Designing a minibinder against MoaD

The target is bacterial MoaD, a protein of molybdenum cofactor biosynthesis. Its site consists mostly of loops, with a little strand, and mixes hydrophobic side chains with glutamates and exposed backbone.

Target sequence: MVVSISFNGLQRKVTSRDQIQVSVSQRTRVTDVLKYIRECYPDIPINKEAVIVMINSELSNLEQVLKENDQICFMPHIGGG

The starting binder has 72 residues and meets the site with its second and third helices.

Starting sequence: MSASELKEEVVRQLREIIRLLQEGGLDEELARVFERGEDKIAEEDSEASLRYYRRVFRVMLEYLREEARRQQ

The two are predicted to dock like this:
């Protein structure tokens, strides 16, 4: 199944993209996608201990199991006023 | 701490985040996202998910309280 990750702020600067699509298996969780993103973009400014996760513009969490066509957003680092 | 007590703490954190976002005029659109999230958290049974919310909400509250203080 395919999910998308939207990048904004400093994330977009690191990735040079507004979004990417990732092919994942059933039972994949947000935390698994975050691990993959950090492996692909080691300099991405996402602190897994403090990142607020949104899926389809709604509050979510790292343990959420993903669905086909979910759109994931990791909020920019807090304090970036 | 029991799962019920953890959820109560997370709900209190969420409501304070909403208040600071709205009262400070910092981000009303984001406040609406958190408002819609209240029902999701109230129905949350996973301790791991609740600990995630508590962790990230603590960090966000520290930031928002500092911003509110600077506006005084």
């Amino acid at each position: 199944m395919v999910v998308s990750i939207s990048f904004n702020g400093l994330q977009r600067k690191v990735t040079s993209r507004d979004q990417i699509q990732v092919s994942v298996s059933q039972r994949t969780r947000v935390t698994d996608v975050l691990k993959y993103i950090r492996e692909c973009y080691p300099d991405i400014p996402i602190n897994k201990e403090a990142v607020i996760v949104m899926i389809n513009s709604e509050l979510s969490n790292l343990e959420q199991v993903l669905k086909e066509n979910d759109q994931i957003c990791f909020m920019p680092h807090i304090g970036g006023g | 701490m029991s799962a019920s007590e953890l959820k109560e703490e997370v709900v209190r954190q969420l409501r304070e985040i909403i208040r600071l976002l709205q009262e400070g005029g910092l981000d009303e659109e984001l406040a609406r996202v958190f408002e819609r999230g209240e029902d999701k958290i109230a129905e949350e049974d996973s301790e791991a998910s609740l600990r995630y919310y508590r962790r990230v909400f603590r960090v966000m509250l520290e930031y928002l309280r500092e911003e509110a203080r600077r506006q005084q």

Every structure and binding outcome here is computed, and none is measured. Each trial makes replacements in the incumbent, the best design so far.

1. The K40Y/Y52N variant is predicted to perform far worse than the incumbent. In the starting binder, Lys40 lies against target Leu59 and hydrogen-bonds to target Gln64, while Tyr52 bonds to the backbone of target Val51 and Val53. The variant cannot be placed reliably. A short asparagine may fail to reach that backbone, but either replacement could be responsible.

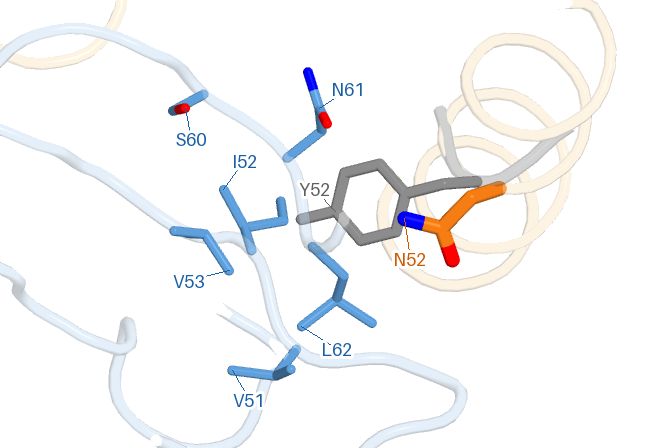
Y52N laid onto the incumbent's pose near target Val51, Val53 and Asn61, with the old side chain gray, the new one orange and target residues blue. In every panel, a dashed line is a polar contact in that particular model; the text follows the consensus of the predictions, so the two can differ.

2. In the Y53F/F57V variant, the binder's predicted hold is much weaker. Binder Tyr53 rests on target Leu59, Ser60 and Asn61, hydrogen-bonding to the last, whereas binder Phe57 only grazes that leucine. No dependable pose emerges. Phenylalanine keeps the ring but lacks the hydroxyl, a plausible cost, though shrinking position 57 may also matter.

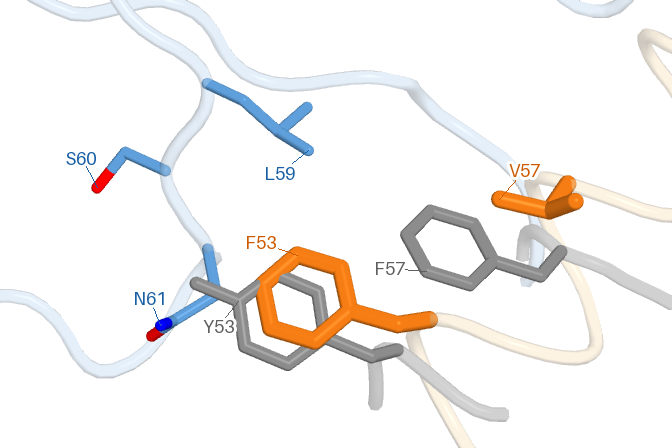
Y53F/F57V beside target Leu59, Ser60 and Asn61.

3. The modelled interface of K40F/Y53S is likely far worse than the incumbent's. Both original binder residues cover target Leu59 and supply hydrogen bonds. The new arrangement is uncertain, but phenylalanine cannot replace lysine's polar tip, and serine offers little of tyrosine's packing surface.

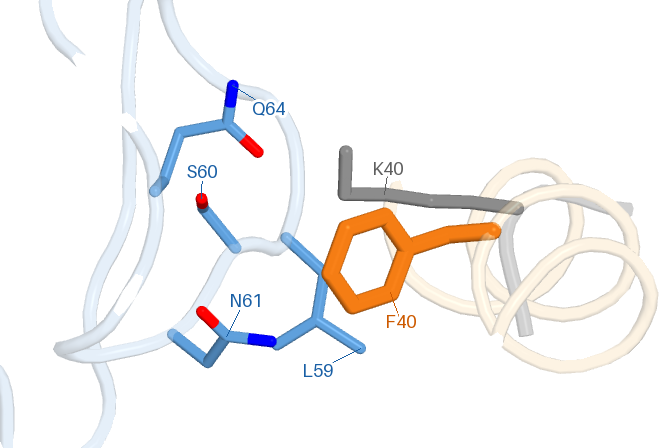
K40F beside target Leu59 and Gln64.

4. Predicted affinity after F34W/R36H stands far below the incumbent's. On helix 2, binder Phe34 touches target Ile52 and Leu59, and binder Arg36 bonds to the backbone of target Ser57. With no trustworthy pose, we can only suspect that tryptophan is too bulky or histidine too short.

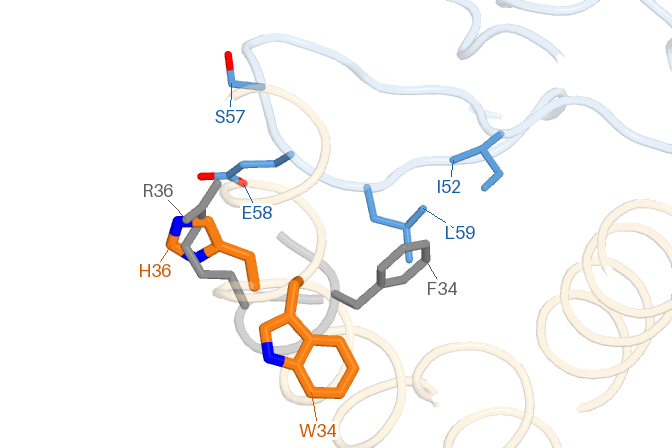
F34W/R36H with target Ile52, Ser57, Glu58 and Leu59.

5. V33I/V56A is predicted to favor binding and becomes the incumbent. Binder Ile33 keeps valine's contact with target Met54 and also reaches target Ser57 and Glu58. Binder Ala56, though smaller, still meets target Ala50 and Ile52, perhaps letting helix 3 sit more comfortably. Binder Arg36 gains a salt bridge to target Glu58, while binder Tyr52 loses its bond to target Val53. Neither replacement can be credited alone.

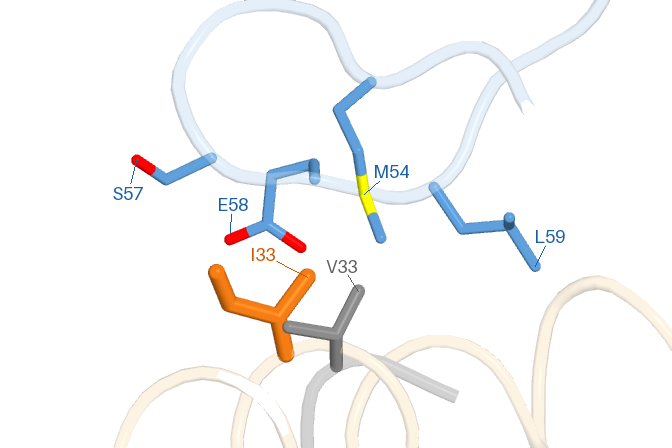
V33I beside target Met54, Ser57 and Glu58.

6. A48R/S49I/Y52H yields a binder expected to grip more firmly, and all three replacements carry forward. Binder positions 48 and 49 previously made no steady contact. Now Arg48 forms a salt bridge with target Glu63, and Ile49 lies against target Asn61 and Glu63. Binder His52 keeps the backbone bond to target Val51 and adds one to target Glu49. The gain may combine charge pairing, extra packing and histidine's two ring nitrogens.

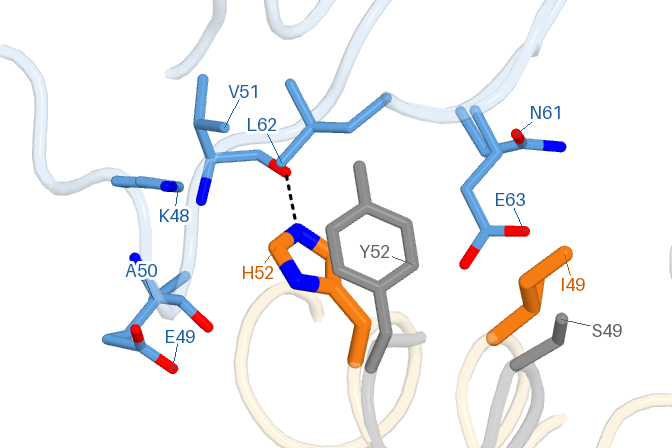
Y52H and S49I with target Glu49, Val51, Asn61 and Glu63.

7. The H52W/Y53F variant performs far worse than the incumbent in the prediction. Binder His52 bonds to target backbone at Glu49 and Val51, and binder Tyr53 now does so at target Ser60. The variant has no reliable placement, possibly because both replacements disturb those bonds.

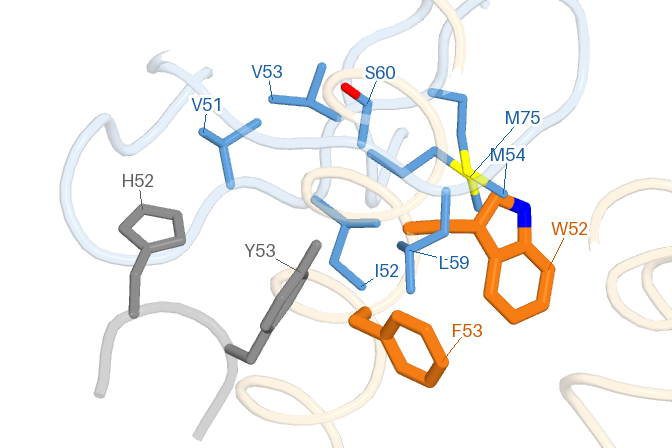
H52W/Y53F laid onto the incumbent's pose near target Val51, Leu59 and Ser60.

8. With E8R/Y53F/Y63E, the computed hold is much weaker. Binder Glu8, on helix 1, has no steady target contact, and binder Tyr63 leans on target Ile78. The variant's pose is unresolved. Loss of the binder's Tyr53 hydroxyl is a recurring suspect, although two charge changes accompany it.

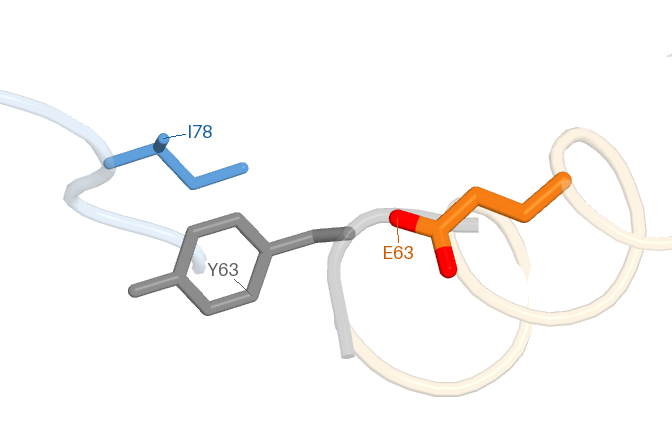
Y63E laid onto the incumbent's pose beside target Ile78.

9. The modelled interface of M60L/Y63E is likely better, making this the incumbent. Binder Leu60 retains methionine's contact with target Ile52 and adds target Met75 and Ile78, suggesting that its branched shape suits this hydrophobic patch. Binder Glu63 trades tyrosine's packing for hydrogen bonds to target His77 and the backbone of target Ile78. Y63E is thus acceptable here, which points toward the other replacements in trial 8.

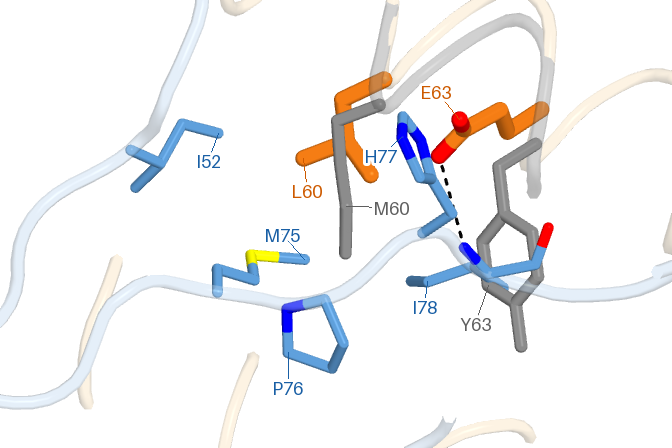
M60L/Y63E with target Ile52, Met75, His77 and Ile78.

10. Predicted affinity after A56I/L60M falls far below the incumbent's. No convincing pose remains. Restoring methionine may forfeit binder Leu60's wider contacts, but earlier incumbents accommodate it. The likelier problem is binder Ile56 crowding target Ala50 and Ile52.

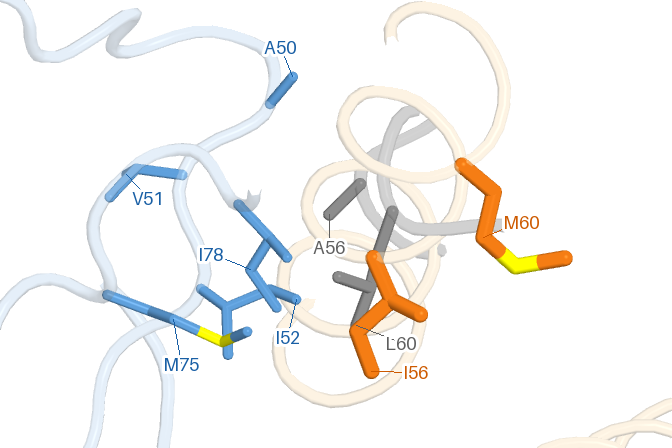
A56I/L60M laid onto the incumbent's pose near target Ala50, Ile52, Met75 and Ile78.

11. A31V/V59A is predicted to be roughly neutral for binding, so the incumbent stays. Binder position 31 makes no steady contact with either side chain, and shortening binder Val59 removes only a glancing touch on target Ala50. Both positions appear peripheral, although binder Leu30 and Phe34 lose some packing.

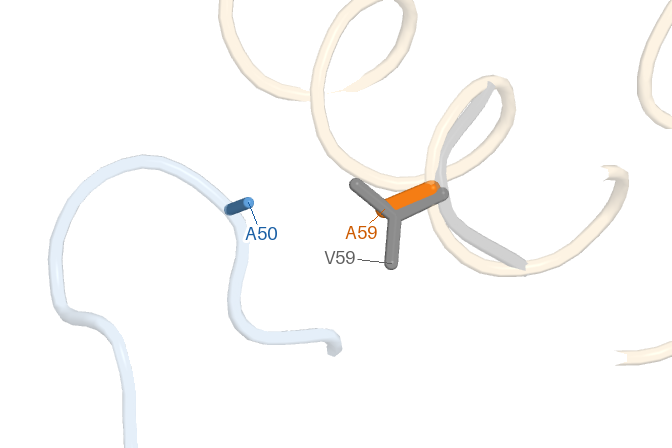
V59A beside target Ala50.

12. F57I/E63F gives a binder expected to grip far less firmly. Binder Ile57 loses phenylalanine's contact with target Ile52. Binder Phe63 touches target Ile78 but cannot make glutamate's hydrogen bonds, and binder Leu64 loses its contact with that isoleucine. New contacts from binder Tyr53 apparently do not compensate.

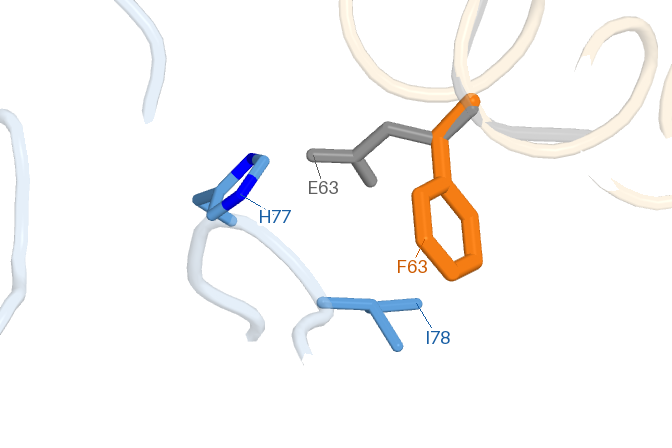
E63F beside target His77 and Ile78.

13. The Y53R/A56L variant is computed to perform far worse than the incumbent. Its placement is too uncertain to read contacts from. Arginine removes the binder's aromatic cover over target Leu59, while leucine probably overfills the space beside target Ala50 and Ile52.

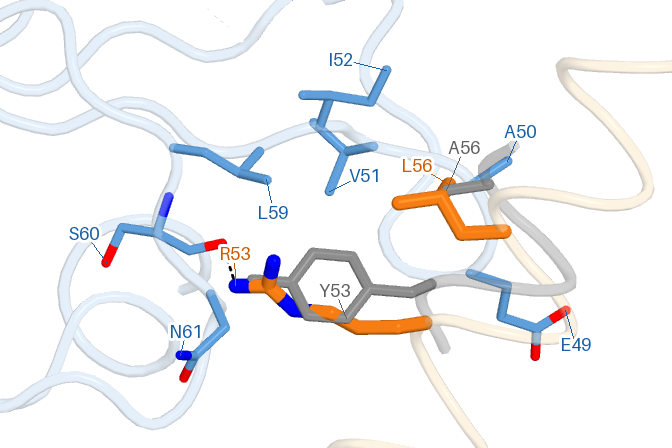
Y53R/A56L with target Ala50, Ile52, Leu59 and Ser60.

14. In Y53F/A56N/E67A, the predicted hold is much weaker, again without a credible pose. The binder loses the hydroxyl that bonds to target Ser60 and puts a larger, polar side chain against hydrophobic target Ala50 and Ile52. Binder Glu67 only brushes target Gly79 and Gly80, so its replacement seems a less likely cause.

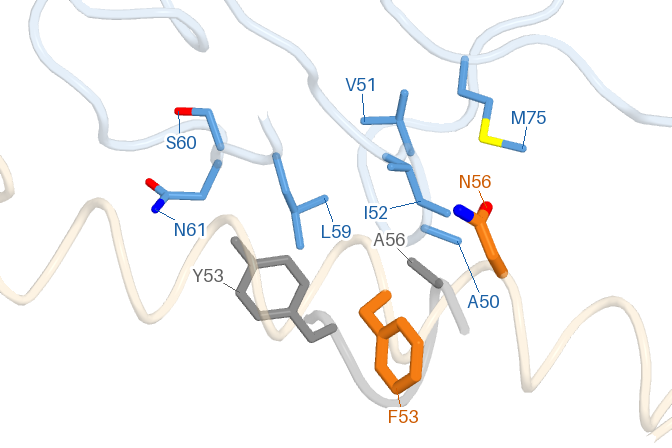
Y53F and A56N laid onto the incumbent's pose near target Ala50, Ile52 and Ser60.

15. The modelled interface of A56G/F57H/L64F is likely far worse. Binder Gly56 scarcely reaches alanine's partners, target Ala50 and Ile52, and binder His57 keeps only faint contact with the latter. Binder Phe64 adds target Met75 to the existing contact with target Ile78. Thinner packing, perhaps with glycine's tendency to loosen helices, may outweigh that addition.

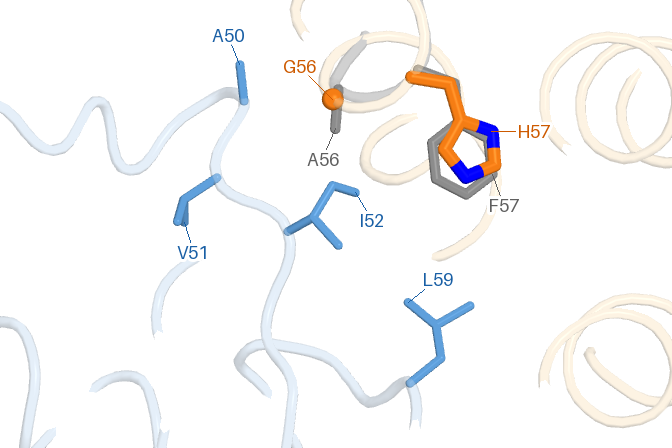
A56G and F57H with target Ala50, Ile52 and Leu59.

16. Predicted affinity after L30R/R48E/E63K stands below the incumbent's. Binder Arg30 keeps leucine's contact with target Met75 but loses target Met54. Binder Glu48 puts a like charge near target Glu63 in place of a salt bridge. Binder Lys63 touches target Ile78 without glutamate's hydrogen bonds. Each change could contribute.

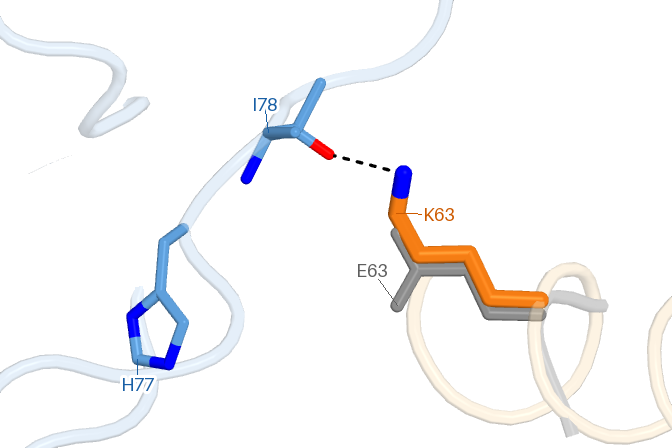
E63K beside target His77 and Ile78.

17. L30E/R55K/A56V is predicted to be strongly unfavorable. Binder Arg55 holds target Glu49 through a salt bridge and a backbone hydrogen bond, but lysine hardly reaches it, suggesting that charge alone is insufficient. Binder Glu30 loses target Met54, and binder Val56 keeps target Ala50 while losing Ile52. A new salt bridge from binder Lys40 to target Glu58 does not rescue the design.

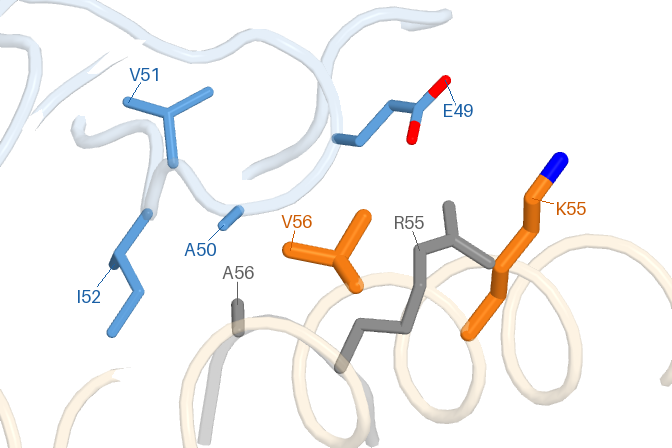
R55K and A56V with target Glu49, Ala50 and Ile52.

18. F34W/R70H yields a binder expected to grip far less firmly, with no dependable pose. Binder Phe34 nestles among target Ile52, Leu59 and Met75, whereas binder Arg70 merely skims target Gly79 and Gly80. Together with trial 4, this suggests that tryptophan is too large here, though neither trial isolates it.

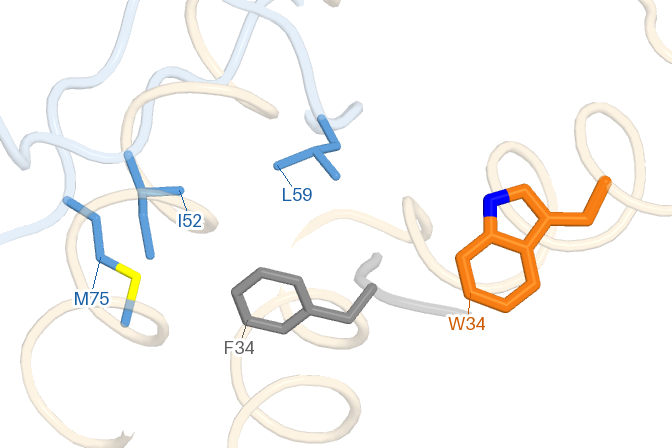
F34W laid onto the incumbent's pose among target Ile52, Leu59 and Met75.

The best design is that of trial 9. It carries V33I/A48R/S49I/Y52H/V56A/M60L/Y63E, has a confidently modelled interface, and is predicted to bind far better than the start.

Final sequence: MSASELKEEVVRQLREIIRLLQEGGLDEELARIFERGEDKIAEEDSERILRHYRRAFRVLLEELREEARRQQ

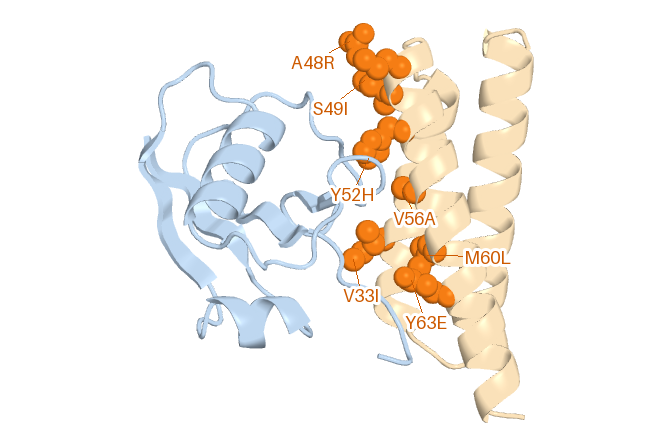
The final complex, with the target pale blue, the binder pale orange and side chains that differ from the start as orange spheres.

What does MoaD want from a binder? Because replacements come in groups, individual preferences remain inferences. The predictions favor hydrophobic cover over target Ile52, Met54, Leu59, Met75 and Ile78, supplied by binder Leu30, Ile33, Phe34, Ile41, Phe57, Leu60 and Leu64. At binder position 56 they favor alanine: valine permits a pose, but variants with glycine or still larger residues fare poorly.

Around this core, they favor side chains that bond to exposed loop backbone, especially binder His52, Tyr53, Arg55 and Glu63, the last also engaging target His77. Binder Arg48 and Arg55 pair with target Glu63 and Glu49 respectively, and binder Ile49 adds packing at target Asn61. The predictions argue against tryptophan at binder position 34, losing the hydroxyl at 53, bulk at 56, and a negative charge facing the target's Glu63.